# Substitutions in a minibinder against a bacterial VOC domain-containing protein

The target is a bacterial VOC domain-containing protein.

Target sequence: MHTYPRAFSHIGLSVPNLDEAVQFYTHVFGWYVIMEPSEVKNDDTPIGQMCRDVFGSEWEEFRIAHLATGDRIGIELFEFPENEQPENNFEYWKTGIFHFCIQDPDIEGIVEKIKQHGGKQRMPIREYYPGEKPFKMVYVEDPFGNIFEIYTHSYELTYSEGAY

Starting binder: MEPEYTKEELKEMMLSVQEQIIAKVAEMKESGEEPSKKDKKELSDLYMERADLFHEAYVNYLNQ

Every structure and every change in binding described here is a computed prediction, and none has been checked by measurement.

## Step 1: Q18L and K40A

With Q18L and K40A, the binder is predicted to underperform the incumbent, here the starting design. Q18, in helix 1, hydrogen-bonds to the backbone of target T152 and lies against H153 and L157. K40, in helix 2, rests on target Y32. Leucine cannot make that hydrogen bond and alanine has little reach, so either could be costly, but the variant has no reliable pose to inspect.

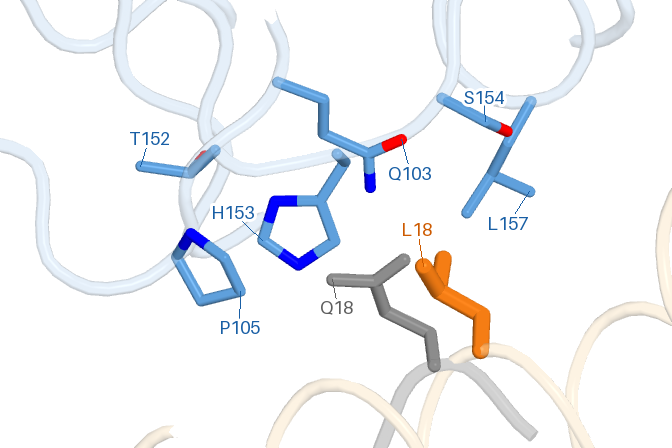
Q18L near target T152, H153 and L157, with the old side chain gray, the new one orange and target residues blue. The close-ups each come from a single predicted structure, whose polar contacts are dashed; the text goes by what most predictions agree on, which may be fewer bonds.

## Step 2: Y47Q and M48Q

The predicted verdict on Y47Q with M48Q is a loss. In helix 2, Y47 covers target G70 and D71, while M48 lies against R72. The variant cannot be placed with confidence, but glutamines may be too polar to replace the ring and thioether that pack here.

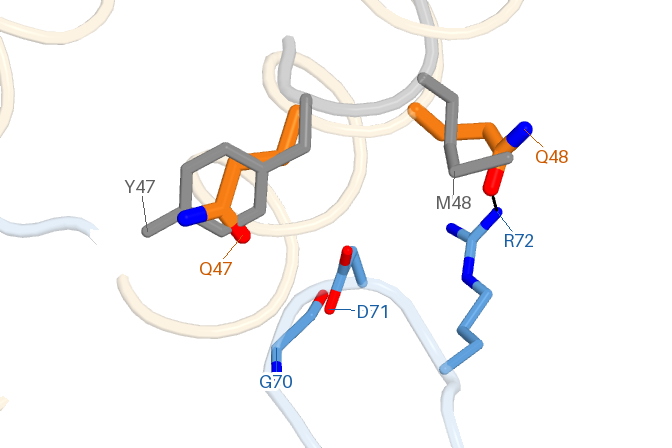
Y47Q and M48Q beside target G70, D71 and R72.

## Step 3: K11Q and I22L

K11Q and I22L together compromise predicted affinity. Binder K11 touches target Y164 and sits near the like charge of K133, while I22 meets target P105. Removing a repulsion and exchanging isomers both look mild, so the old contacts offer no clear explanation, and the new pose is uncertain.

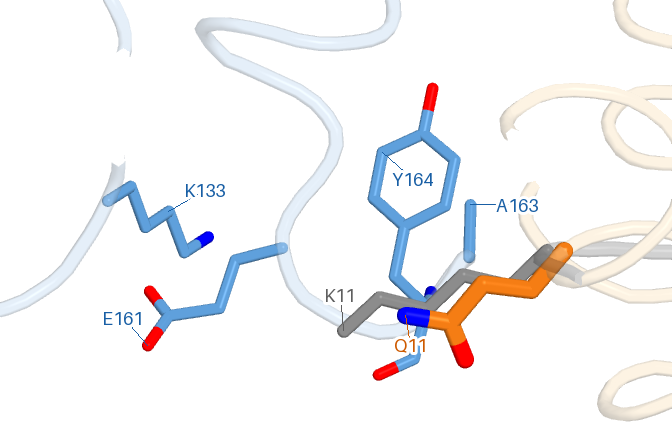
K11Q near target K133, E161 and Y164.

## Step 4: I22A, S44E and F54K

Judged against the incumbent, the variant with I22A, S44E and F54K has a predicted hold that is neither firmer nor looser. A22 still touches target P105, now joined by binder I21. S44 had hydrogen-bonded to target R72 and the G70 backbone; E44 instead forms a salt bridge with R72 and both packs against and hydrogen-bonds to Y32. K54 keeps the phenylalanine's contact with target E156 and adds a salt bridge.

Meanwhile, binder D45 loses its bridge to R72, and at target Y164 the K7 hydrogen bond and K11 packing disappear. Gains and losses may simply cancel. The starting design stays.

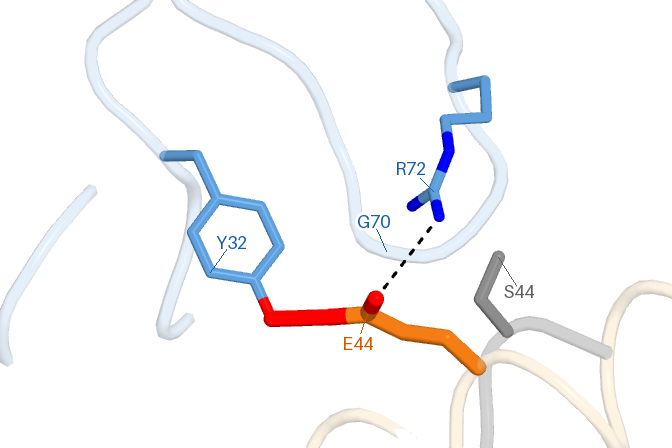
S44E with target Y32, G70 and R72.

## Step 5: Q18I and A57S

Q18I and A57S render the binder far less potent in prediction. Isoleucine, like leucine before it, cannot supply the hydrogen bond from binder position 18 to target T152. Serine puts a hydroxyl where the A57 methyl meets target Y164. Both are plausible liabilities, though no dependable pose emerges.

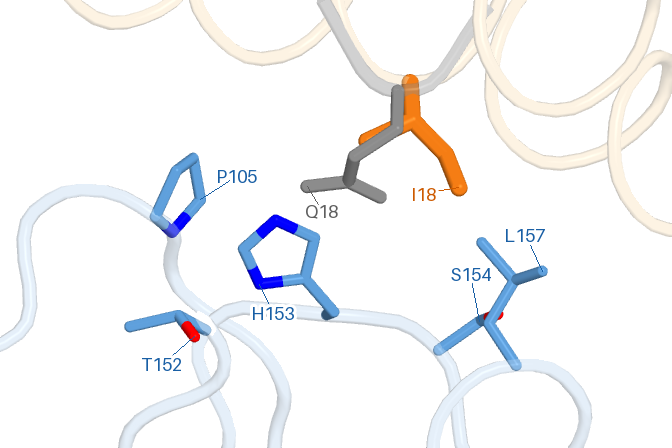
Q18I near target T152, H153 and L157.

## Step 6: K40I and R50S

The modelled complex bearing K40I and R50S is likely looser than the incumbent's. Binder R50 reaches from helix 2 to hydrogen-bond with target Q103 and lie against S154, a distance serine probably cannot span. Isoleucine also replaces the flexible K40 chain on target Y32. With the pose unresolved, neither can be singled out.

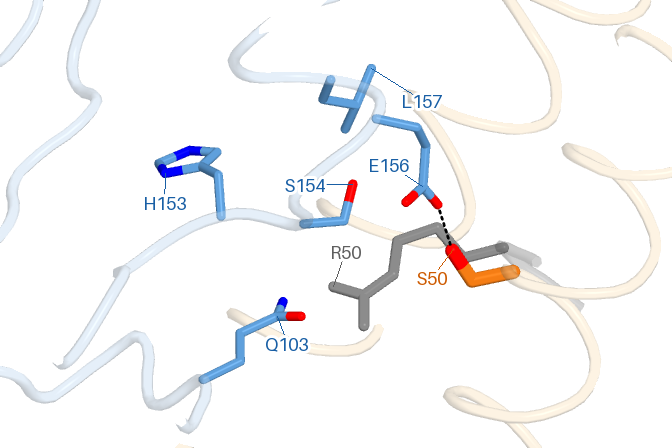
R50S near target Q103 and S154.

## Step 7: Q18D and R50Y

Carrying Q18D and R50Y, the binder is expected to fall short of the incumbent. The pair alters the side chains that hydrogen-bond to target T152 and Q103. Aspartate is shorter than glutamine, charged and unable to donate a hydrogen bond, while tyrosine trades arginine's flexible cation for a rigid ring. No trustworthy pose shows which matters.

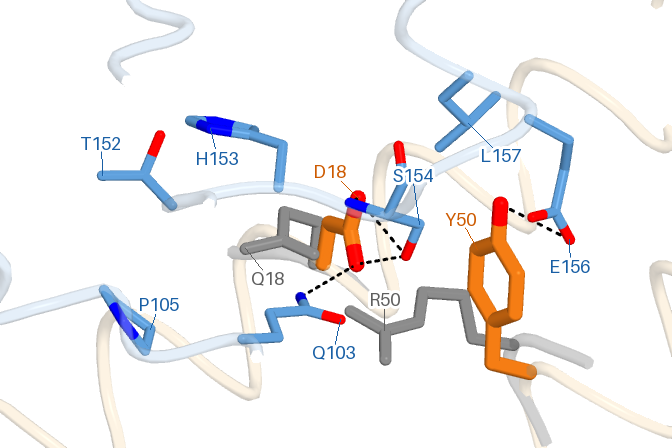
Q18D and R50Y near target Q103, T152, H153 and S154.

## Step 8: S44E and M48F

For S44E with M48F, the computed verdict is a large gain. E44 again gives up the serine's hydrogen bonds for a salt bridge with target R72 and a hydrogen bond to Y32, and it packs against Y32 and G70. One turn along, F48 covers target D71 as well as R72, where methionine reached only the arginine. Binder D45 loses its bridge to R72, and Y47 its contact with D71.

A carboxylate and an aromatic face are complementary partners for an arginine, which may explain the result. S44E was part of a neutral set in step 4, but its companions differed, so F48 cannot take sole credit. This variant becomes the incumbent.

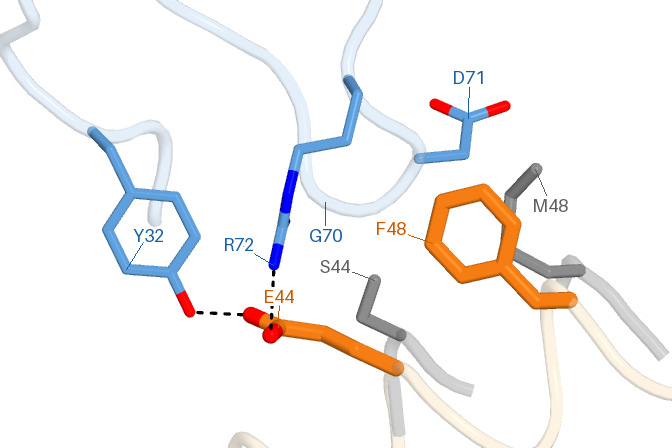
S44E and M48F with target Y32, G70, D71 and R72.

## Step 9: R50S and H55Y

R50S combined with H55Y severely compromises predicted affinity. Binder H55 has no persistent target contact, whereas R50 engages target Q103 and S154. The pose is unreliable, but both variants containing S50 have lost ground, which suggests that serine is too small here without clearing H55Y.

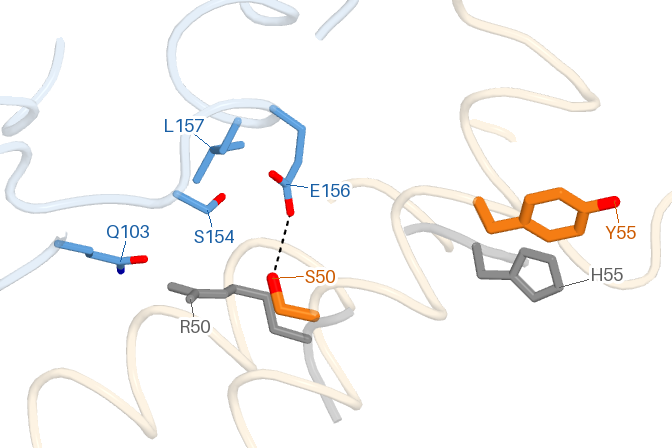
R50S and H55Y, with target Q103, S154, E156 and L157.

## Step 10: K29R and R50Y

Against the incumbent, the predicted hold of the K29R and R50Y variant is far looser. Binder K29, in helix 1, packs against target D106 and forms a salt bridge with it. Arginine keeps the charge but changes its geometry, and tyrosine again displaces the arginine that bonds to target Q103. There is no credible pose, and the old contacts do not account for so large a drop.

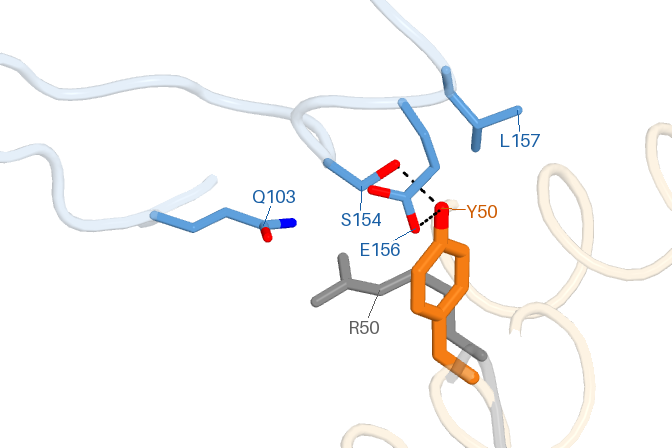
R50Y near target Q103, S154 and E156.

## Step 11: I22A, R50Y and F54K

I22A, R50Y and F54K together make the binder more potent in prediction. Y50 gives up the arginine's bond to target Q103, stays against S154, and hydrogen-bonds to S154 and E156. Binder Q18 shifts from the target T152 backbone to Q103 and the S154 backbone, also packing against S154. K54 adds a salt bridge to its contact with E156, and A22 remains on target P105.

Context evidently matters: R50Y was in losing variants in steps 7 and 10, and the other two substitutions were in the neutral step 4. Perhaps tyrosine works when Q18 can take over Q103 and position 54 no longer holds a neighbouring ring. All three are carried forward.

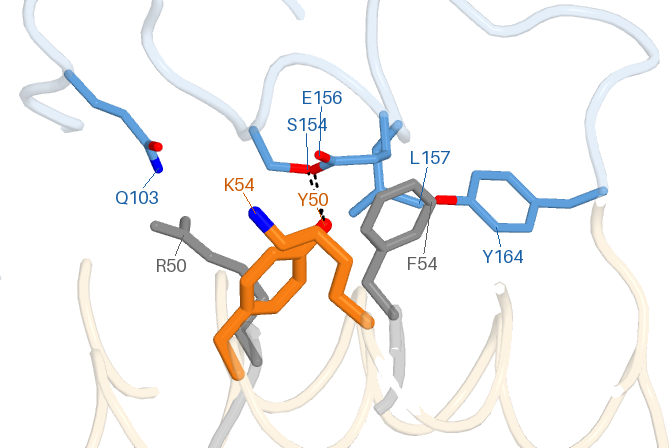
R50Y and F54K with target Q103, S154 and E156.

## Step 12: Y58F and Q64K

With Y58F and Q64K, the modelled complex is likely tighter than the incumbent's. Binder Y58 made no lasting contact, but F58 settles against target Y164, perhaps because the ring buries more easily without its hydroxyl. Position 64, at the binder's C terminus, stays off the target before and after.

Binder Y50 gains packing against target E156 and L157, and K11 is no longer near target K133. K54 loses its salt bridge, and K7 its hydrogen bond to the Y164 backbone. F58 is the more visible contributor, though it is not tested alone. Both substitutions join the incumbent.

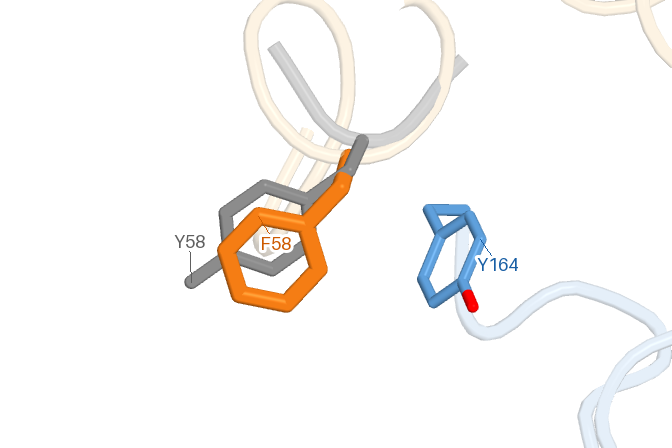
Y58F beside target Y164.

## Step 13: K7R and K29E

The binder with K7R and K29E is predicted to underperform the incumbent by a wide margin. R7 keeps the lysine's packing on target Y164 and adds hydrogen bonds to the backbone of A163 and Y164. E29, however, replaces both the packing and the salt bridge at target D106 with two neighbouring negative charges. That reversal is the likelier cause, apparently outweighing anything R7 offers.

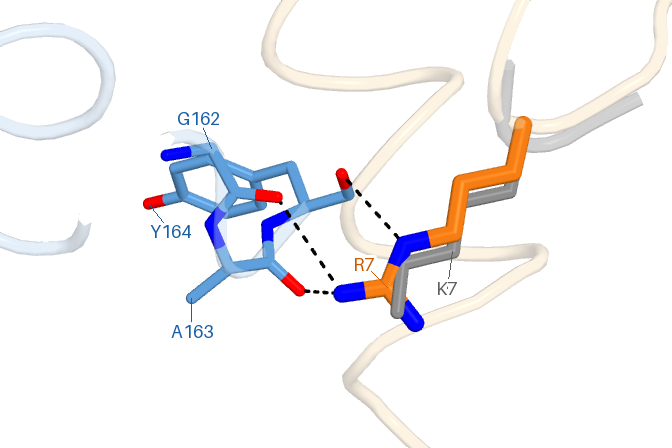
K7R with target G162, A163 and Y164.

## Step 14: K11H, M14V and Y50E

The predicted verdict on K11H, M14V and Y50E is a large loss. In the incumbent, K11 forms a salt bridge with target E161; H11 only grazes L157. V14 retains the methionine's contact with target L157. E50 merely brushes target Q103 and S154, giving up the tyrosine's hydrogen bonds and its packing across S154, E156 and L157.

Binder Q18 exchanges its bond to Q103 for one to S154, and Y47 leaves target D71. K54 regains its bridge to E156, without rescuing the variant. The lost ring and the lost K11 ion pair are the most plausible costs.

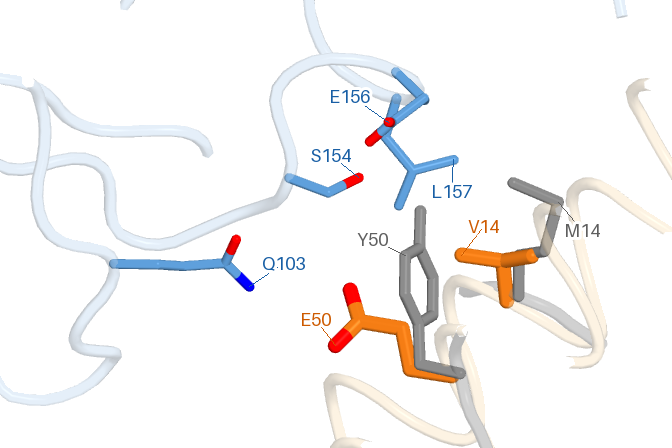
M14V and Y50E with target Q103, S154, E156 and L157.

## Step 15: Q18N, Y47R and Y50F

Q18N, Y47R and Y50F sharply reduce predicted affinity. Asparagine keeps the Q18 amide but may fall short of target Q103 and the S154 backbone. Phenylalanine lacks the hydroxyl with which Y50 can bond to target S154 and E156. Arginine removes the Y47 ring from target G70 and D71. The pose is too uncertain to apportion the damage.

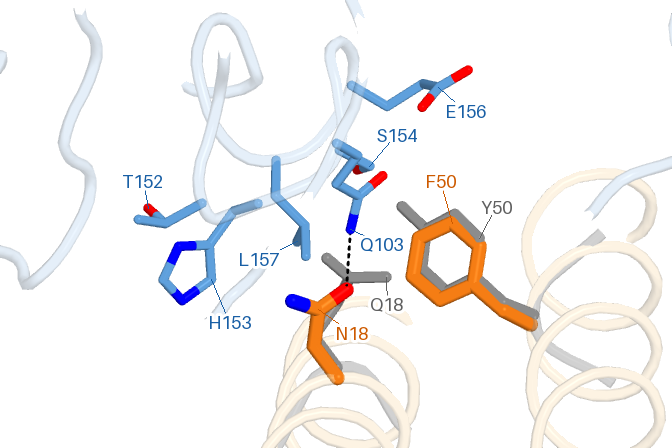
Q18N and Y50F near target Q103, S154, E156 and L157.

## Step 16: Q18K and K54F

Compared with the incumbent, the Q18K and K54F variant has a far looser predicted hold. Lysine puts a charge where the neutral Q18 amide bonds to target Q103 and S154 and lies against L157. K54F restores the original ring beside target E156, now with binder Y50 a turn away. Either might disturb this polar patch, but no convincing pose is found, and the incumbent stands.

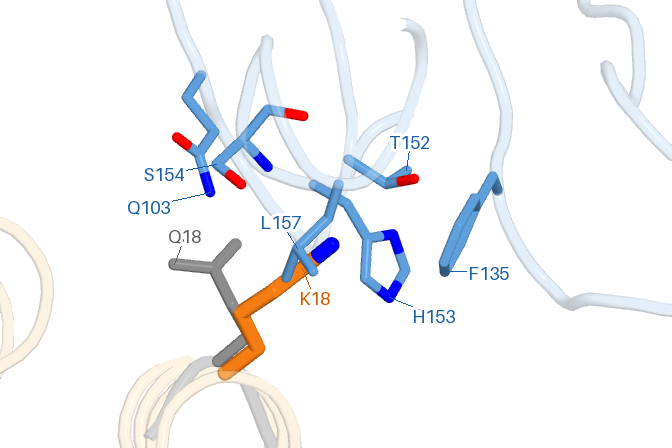
Q18K, with the variant laid onto the earlier design's pose, near target Q103, F135, S154 and L157.

## The resulting design

The best design is the one from step 12, carrying I22A, S44E, M48F, R50Y, F54K, Y58F and Q64K. It is predicted to bind far better than the starting design, and its interface is modelled with confidence.

Final binder: MEPEYTKEELKEMMLSVQEQIAAKVAEMKESGEEPSKKDKKELEDLYFEYADLKHEAFVNYLNK

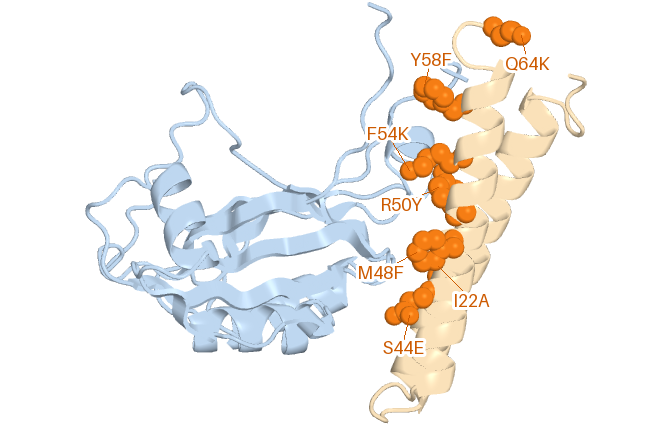
The whole final complex, with the target pale blue, the binder pale orange and side chains that differ from the start as orange spheres.

## What this target wants from a binder

At the centre, the predictions favor glutamine at binder position 18 and tyrosine at 50, sharing hydrogen bonds across target Q103, S154 and E156. The tyrosine is favored only in the company of A22 and K54. Around target R72, they favor an acid at binder 44, which also reaches Y32, and aromatic rings at 47 and 48 covering G70 through R72.

The favored nonpolar contacts put binder M14 and L15 on target L157, A22 and V25 on P105, and A57, F58, Y61 and L62 around Y164. Lysines at binder 29 and 11 complement target D106 and E161.

The predictions disfavor an acid facing target D106, serine or glutamate at binder 50, and replacing the ring at 47 with a polar chain. Every variant that replaces Q18, whether with a hydrophobic, charged or shorter side chain, is also predicted to bind less well. Since substitutions always came in groups, these preferences are inferences about combinations, and a residue that suits one set of neighbours may not suit another.